The target was a DUF3168 domain-containing protein from Dyadobacter, or possibly one domain of it. The nanobody's site lay across several strands and neighbouring loops, where hydrophobic side chains sat among charged ones.

Target sequence: MIEKAIIQLLLQSLPLKAIVDTRIYPNIIKRAVYPAVFVAANRMNKVDCDADMGLKTGVVEIGVMGADYLKCLNAIIAIREKLDEYSGMVGNVGITFLNGEEAPDGYDENTEVHLKSIEFQAYARIKSST

Starting nanobody: QVQLVESGGGLVRPGGSLRLSCAASGSISDFRAMGWYRQAPGKQRELVARINSFFITKYADSVKGRFTISRDNAKNAVYLQMNSLKPEDTAVYYCNAEPSLYDPRQYWGQGTQVTVSS

Structure prediction before any mutation:
Amino acid sequence: MIEKAIIQLLLQSLPLKAIVDTRIYPNIIKRAVYPAVFVAANRMNKVDCDADMGLKTGVVEIGVMGADYLKCLNAIIAIREKLDEYSGMVGNVGITFLNGEEAPDGYDENTEVHLKSIEFQAYARIKSST
Amino acid sequence: QVQLVESGGGLVRPGGSLRLSCAASGSISDFRAMGWYRQAPGKQRELVARINSFFITKYADSVKGRFTISRDNAKNAVYLQMNSLKPEDTAVYYCNAEPSLYDPRQYWGQGTQVTVSS
Repeated sequence: MIEKAIIQLLLQSLPLKAIVDTRIYPNIIKRAVYPAVFVAANRMNKVDCDADMGLKTGVVEIGVMGADYLKCLNAIIAIREKLDEYSGMVGNVGITFLNGEEAPDGYDENTEVHLKSIEFQAYARIKSST
Repeated sequence: QVQLVESGGGLVRPGGSLRLSCAASGSISDFRAMGWYRQAPGKQRELVARINSFFITKYADSVKGRFTISRDNAKNAVYLQMNSLKPEDTAVYYCNAEPSLYDPRQYWGQGTQVTVSS
């Protein structure tokens, strides 16, 4: 699962851990403790011209939600430091990120929670093990 | 090709309610955002409500507190619950979907008429 590989990679960031601890989740969850990071890789699709090479390409979305805007901003900075132009193996997943592009900010007036989010173009290959 | 199909429009008295639905031929989880725009005769199309993949919503000021957008990935649909409808809400309502920051395409439904009149 590509989301698990991305989460494992983000857990290696000490600056990010200082902000969100281990609160890095695949997709949005209800009643999360903030600040938290949410990773979506639902837009990674098989390349049509890549006959069974296992290559997927698409967009990874990563959102940071929290009551403190500056912590959310600093979390995005840490995510960029880890993921911008990254290329490597995480378990059996080879993954490459291009530079991320930040989406417009969000704010939930009911919970008074900010969203800062970033999209990465990504390439992933899930290597079969024996 | 993605197709968006709206339903739930119609005629309603002031103070009434309607629920619009937007279904996609593909998966709605493939879009970073979906939403509703409306256009009254002689006016520009305007944002009504938008919901992103993190379930953060944005509303036009004129509909805050009366309209609620929701997203149901399991039913593959986006909904607009419209309460306390006013004659000023009369318009054609369009579903919209935005793929990503890297894809300039936007997908539009054909629209559904909402008429609020005595």

Every structure and outcome here came from computational prediction, and none from an assay. Numbering is sequential along each chain and follows no antibody scheme. Substituted residues belong to the nanobody and their contact partners to the target. Each mutant was compared with its parent, the best design up to then.

## Mutant 1

In CDR3, leucine 101 and tyrosine 102 were both changed to isoleucine. Both had packed against and hydrogen-bonded to the target's Glu119, and the tyrosine also reached Val59, Phe120 and Gln121. Predicted affinity fell sharply. No reliable pose emerged, leaving the cause unclear.

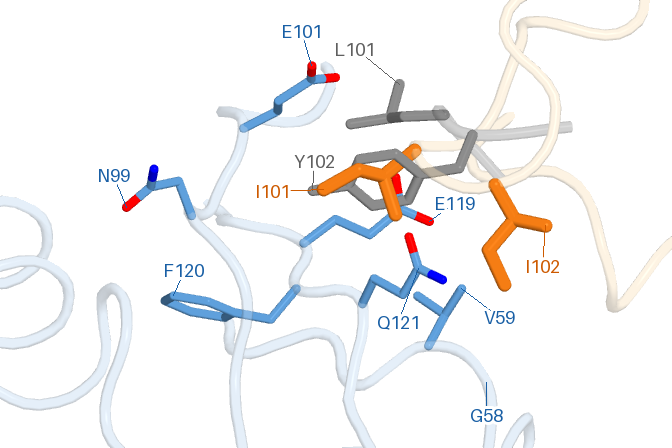
Isoleucines replacing Leu101 and Tyr102 near target Val59 and Glu119, with old side chains gray, new ones orange and target residues blue. Throughout, dashed lines are the polar contacts of just the one model drawn; the text goes by what most predictions agree on, which may be fewer bonds.

## Mutant 2

This mutant changed aspartate 30 to isoleucine in CDR1, with proline 99 to leucine and tyrosine 102 to isoleucine. The aspartate had grazed target Asn42 and Arg43, the proline's backbone had bonded to Arg43, and the tyrosine had lain against Val59 and Glu119. Predicted affinity rose, and all three were kept. Ile30 gained a backbone hydrogen bond to Arg43 while Leu99 lost one. Ile102 retained most of the tyrosine's packing, suggesting that an aromatic ring was dispensable there.

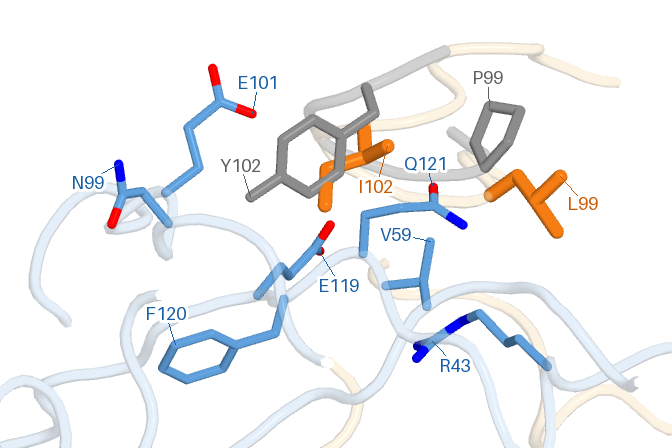
Proline 99 to leucine and tyrosine 102 to isoleucine, near target Arg43, Val59 and Glu119.

## Mutant 3

Threonine 57 to tyrosine in CDR2 accompanied serine 100 to glutamate. The threonine had brushed target Tyr107, and the serine had rested on Val59. The pair was expected to hurt badly. The complex could not be placed confidently; perhaps a larger, acidic side chain fitted poorly beside Val59 and Glu119.

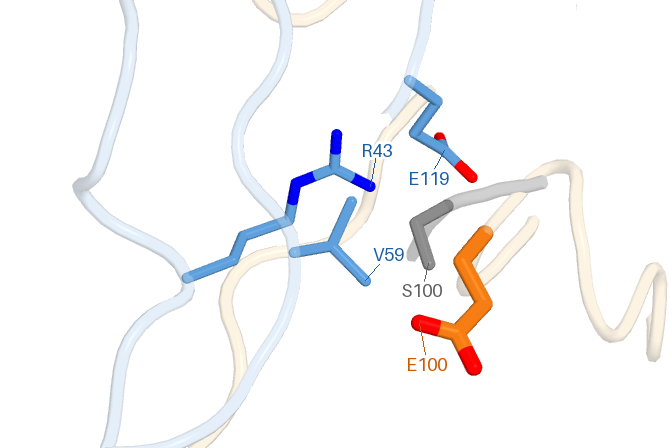
Serine 100 to glutamate, near target Val59 and Glu119.

## Mutant 4

Leucine 101 to isoleucine was paired with isoleucine 102 to threonine. The former residue had packed on target Ala103 and Glu119, the latter on Val59 and Glu119 through Gln121. Predicted affinity fell. Ile101 preserved the leucine's contacts, but Thr102 made only glancing ones and Ser100 left Val59. The smaller, polar threonine probably covered this surface less well.

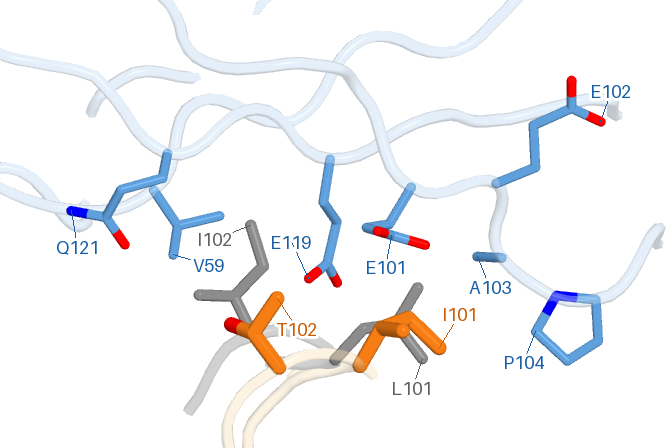
Leucine 101 to isoleucine and isoleucine 102 to threonine, near target Val59, Ala103 and Glu119.

## Mutant 5

The substitutions were isoleucine 30 to serine and asparagine 52 to methionine, at residues that had bonded to target Arg43 and skimmed Leu115, respectively. A large fall in affinity was predicted. Ser30 hydrogen-bonded to Asn42, and Met52 found no stable partner. Phe54 lost target Ser117 and Ser100 lost Val59, suggesting a wider disturbance of the loops.

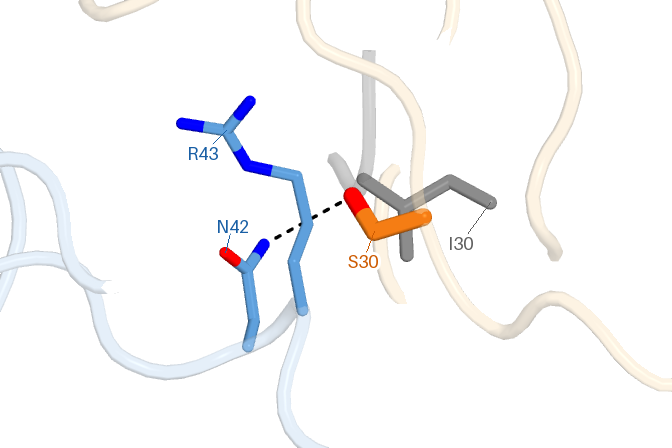
Isoleucine 30 to serine, beside target Asn42 and Arg43.

## Mutant 6

Arginine 32 to lysine joined threonine 57 to aspartate and leucine 101 to isoleucine. The arginine had lain loosely near target Glu61 and Glu119, the threonine near Tyr107, and the leucine against Ala103 and Glu119. Predicted affinity dropped steeply. Without a dependable pose, no single substitution could be blamed.

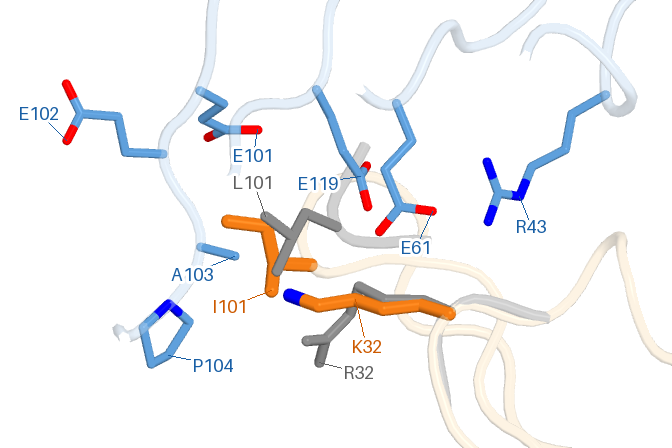
Arginine 32 to lysine and leucine 101 to isoleucine, overlaid on the parent's pose near target Glu61 and Glu119.

## Mutant 7

Threonine 57 to leucine and leucine 99 to threonine altered residues in marginal contact with target Tyr107 and Arg43, respectively. Together they were expected to hurt. Leu57 remained peripheral and Thr99 gained a backbone hydrogen bond to Arg43, so the contacts did not explain the decline.

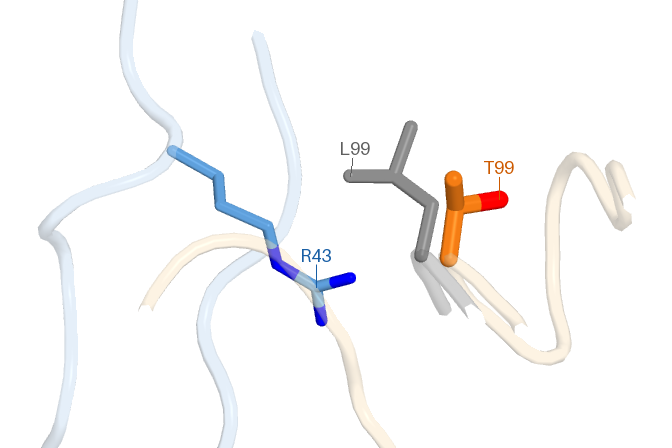
Leucine 99 to threonine, beside target Arg43.

## Mutant 8

Isoleucine 30 to aspartate came with arginine 32 to tyrosine. The isoleucine's backbone had bonded to target Arg43, and the arginine had approached Glu61 and Glu119. Predicted affinity fell far below the parent's. The pose became uncertain, possibly because positive charge was lost beside those glutamates.

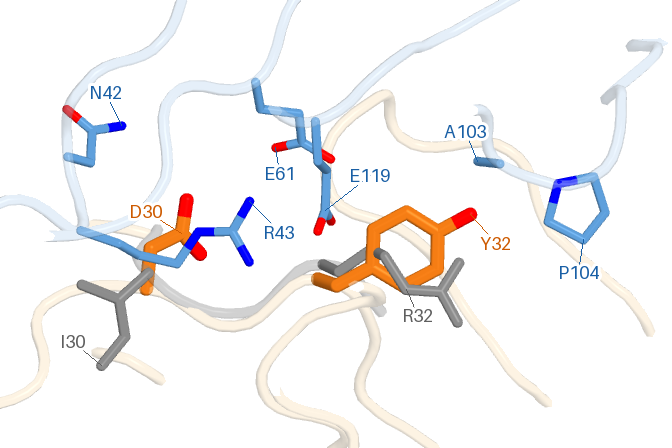
Isoleucine 30 to aspartate and arginine 32 to tyrosine, near target Arg43, Glu61 and Glu119.

## Mutant 9

Leucine 99 to histidine was combined with leucine 101 to isoleucine. The first leucine had scarcely met target Arg43, while the second had packed on Ala103 and Glu119. The combination was expected to help and became the parent. His99 both packed on Arg43 and bonded to it through the backbone, while Ile101 kept the earlier contacts. A flat ring can lie against arginine, which may explain the gain, although histidine was not tested alone.

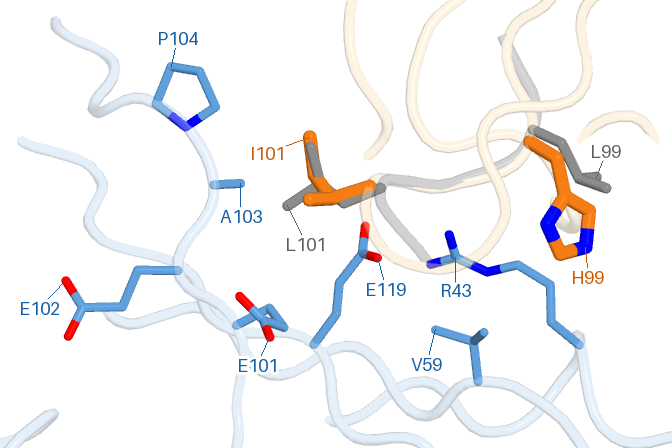
Leucine 99 to histidine and leucine 101 to isoleucine, near target Arg43, Ala103 and Glu119.

## Mutant 10

CDR1 received isoleucine 30 to valine and phenylalanine 31 to glutamine. The isoleucine had packed on and bonded to target Arg43, which the phenylalanine had only grazed. Predicted affinity declined. Val30 kept the bond but packed on Asn42 instead, and Gln31 had no lasting contact. Ser29 lost its hydrogen bonds to Asn42, hinting at a shifted loop.

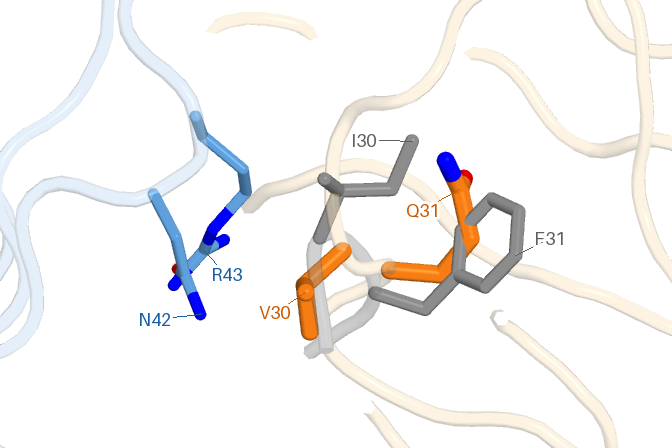
Isoleucine 30 to valine and phenylalanine 31 to glutamine, beside target Asn42 and Arg43.

## Mutant 11

Serine 100 to leucine and isoleucine 101 to tyrosine replaced residues lying on target Val59 and on Ala103 and Glu119, respectively. They were expected to hurt severely. No convincing pose was found; the added bulk may have crowded CDR3 against the strands.

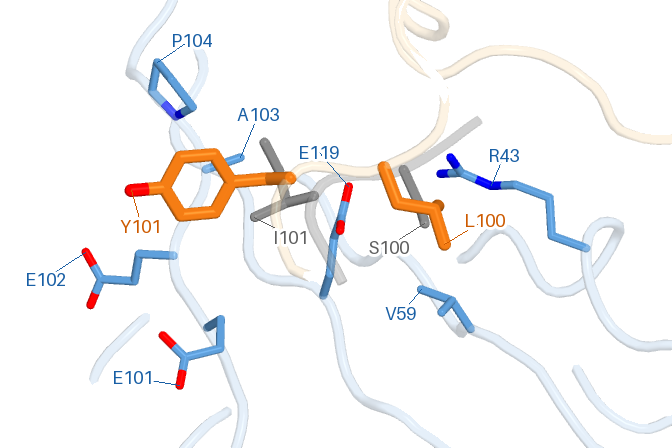
Serine 100 to leucine and isoleucine 101 to tyrosine, near target Val59, Ala103 and Glu119.

## Mutant 12

This mutant carried serine 53 to asparagine, phenylalanine 54 to leucine and histidine 99 to glutamine. The serine had hydrogen-bonded to target Glu61, the phenylalanine had covered a patch including Ile28, Phe38 and Leu115, and the histidine had engaged Arg43. Predicted affinity plunged. The pose was unresolved, perhaps because several supports were altered at once.

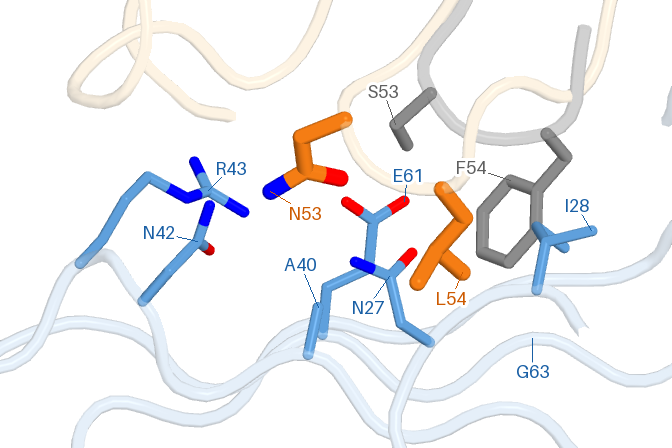
Serine 53 to asparagine and phenylalanine 54 to leucine, near target Ile28 and Glu61.

## Mutant 13

Isoleucine 30 to leucine accompanied arginine 32 to tyrosine, changing a partner of target Arg43 and a loose neighbour of Glu61 and Glu119. The fall in predicted affinity was large. Leu30 packed on Arg43 without the backbone bond, Tyr32 packed on Ala103, and Ile102 lost Val59. The new packing apparently could not offset these losses and the missing charge.

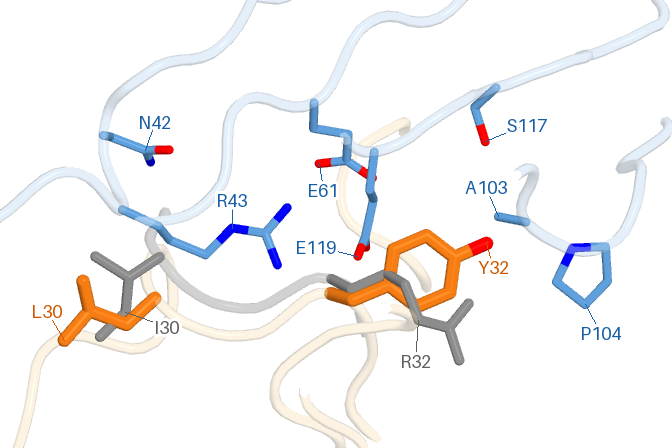
Isoleucine 30 to leucine and arginine 32 to tyrosine, near target Arg43, Ala103 and Glu119.

## Mutant 14

Serine 29 and serine 53 were each changed to leucine. They had hydrogen-bonded to target Asn42 and Glu61, respectively. Predicted affinity rose, and both were retained. Leu29 packed on Asn42, Leu53 lightly touched Ile28, Ala40, Arg43 and Glu61, and Phe55 gained contact with target Lys30. Added nonpolar contact may have outweighed hydrogen bonds that water could equally supply.

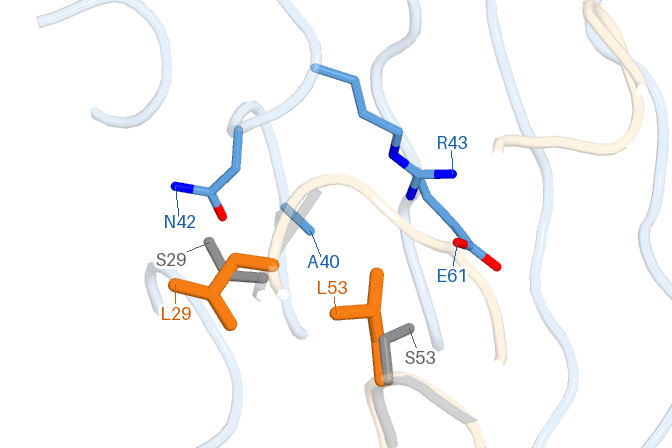
Leucines replacing Ser29 and Ser53, near target Ala40, Asn42 and Glu61.

## Mutant 15

Arginine 32 to aspartate was combined with serine 100 to tyrosine and isoleucine 101 to tyrosine. The old residues had lain near target Glu61, on Val59, and on Ala103 and Glu119, respectively. The set was expected to hurt greatly. No trustworthy pose resulted, with charge repulsion and crowding both plausible causes.

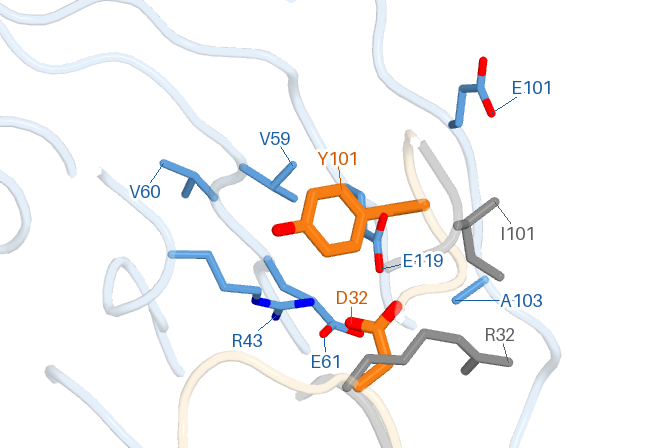
Arginine 32 to aspartate and isoleucine 101 to tyrosine, overlaid on the parent's pose near target Glu61 and Glu119.

## Mutant 16

The substitutions were isoleucine 30 to valine and arginine 32 to phenylalanine. In this parent, the isoleucine only brushed target Asn42 and Arg43, and the arginine still bordered Glu61 and Glu119. Predicted affinity again fell heavily. The placement was unreliable, and the arginine may have mattered more than its light contacts implied.

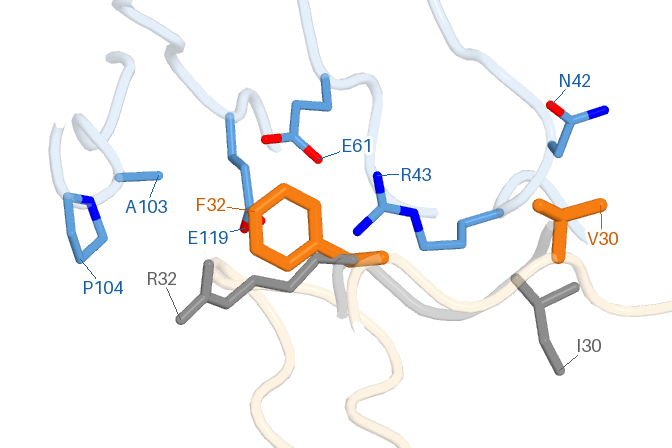
Isoleucine 30 to valine and arginine 32 to phenylalanine, overlaid on the parent's pose near target Arg43 and Glu119.

## Mutant 17

Isoleucine 30 to aspartate was paired with phenylalanine 54 to leucine. The isoleucine had skimmed target Asn42 and Arg43, while the ring had spanned Ile28, Phe38, Glu61, Gly63, Leu115 and Ser117. A steep drop in affinity was predicted. Asp30 stayed marginal, and Leu29 lost Asn42. Leu54 reached Met65 but relinquished Glu61, Gly63 and Ser117, suggesting that it filled the patch less well.

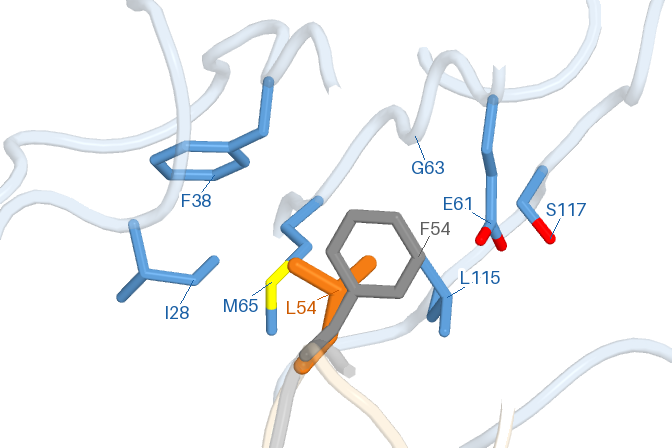
Phenylalanine 54 to leucine, among target Phe38, Gly63, Met65 and Leu115.

## Mutant 18

Phenylalanine 54 to arginine came with isoleucine 56 to methionine. The phenylalanine had occupied the patch around target Phe38, and the isoleucine had packed on Gly106 through Asp108 and on Leu115. Predicted affinity fell markedly. Arg54 formed a salt bridge with Glu61 and bonded to the backbone of Asn27, but Met56 lost Tyr107 and Phe55 left Ile28 and Lys30. The polar gains probably could not repay the lost packing.

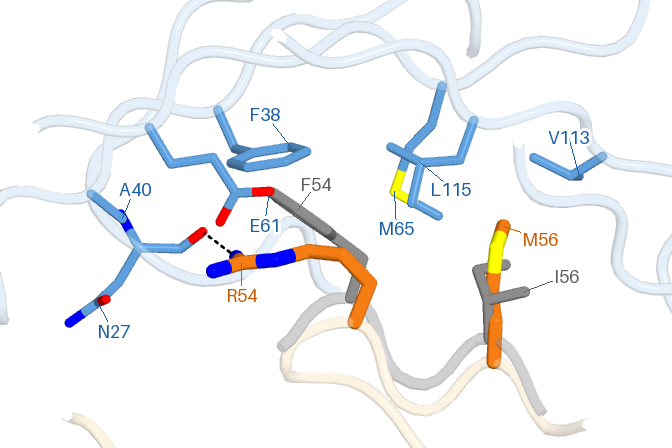
Phenylalanine 54 to arginine and isoleucine 56 to methionine, near target Phe38, Glu61 and Leu115.

## What the predictions favored

Mutant 14 was the best design, with a confidently modelled interface and predicted affinity far above the start. It differed from the starting nanobody by Leu29, Ile30, Leu53, His99, Ile101 and Ile102.

Final nanobody: QVQLVESGGGLVRPGGSLRLSCAASGSILIFRAMGWYRQAPGKQRELVARINLFFITKYADSVKGRFTISRDNAKNAVYLQMNSLKPEDTAVYYCNAEHSIIDPRQYWGQGTQVTVSS

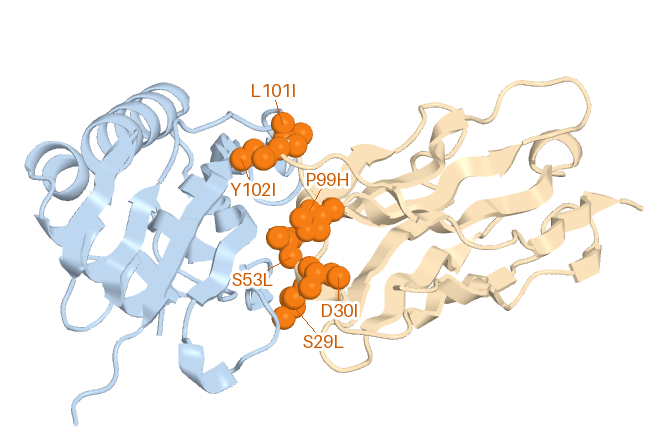
The final complex, with the target pale blue, the nanobody pale orange and side chains differing from the start as orange spheres.

Because substitutions always came in groups, preferences at single positions remained inferences. In CDR2, the predictions favored aromatic Phe54 over the target's Phe38 and Gly63, flanked by hydrophobic Phe55 on Ile28 and Ile56 on Leu115. In CDR3, they favored a small Ser100 against target Val59, aliphatic residues at 101 and 102 with backbone bonds to Glu119, and His99 against Arg43. Leucines at 29 and 53 and isoleucine at 30 suited the area around the target's Asn42 and Arg43.

The predictions disfavored enlarging nanobody position 100, placing tyrosine at 101 or threonine at 102, and replacing Phe54. Every mutant that altered Thr57 or moved away from Ile30 also did worse. Arg32, near the target's glutamates, appeared best left alone, since each mutant that replaced it, even with lysine, had much lower predicted affinity.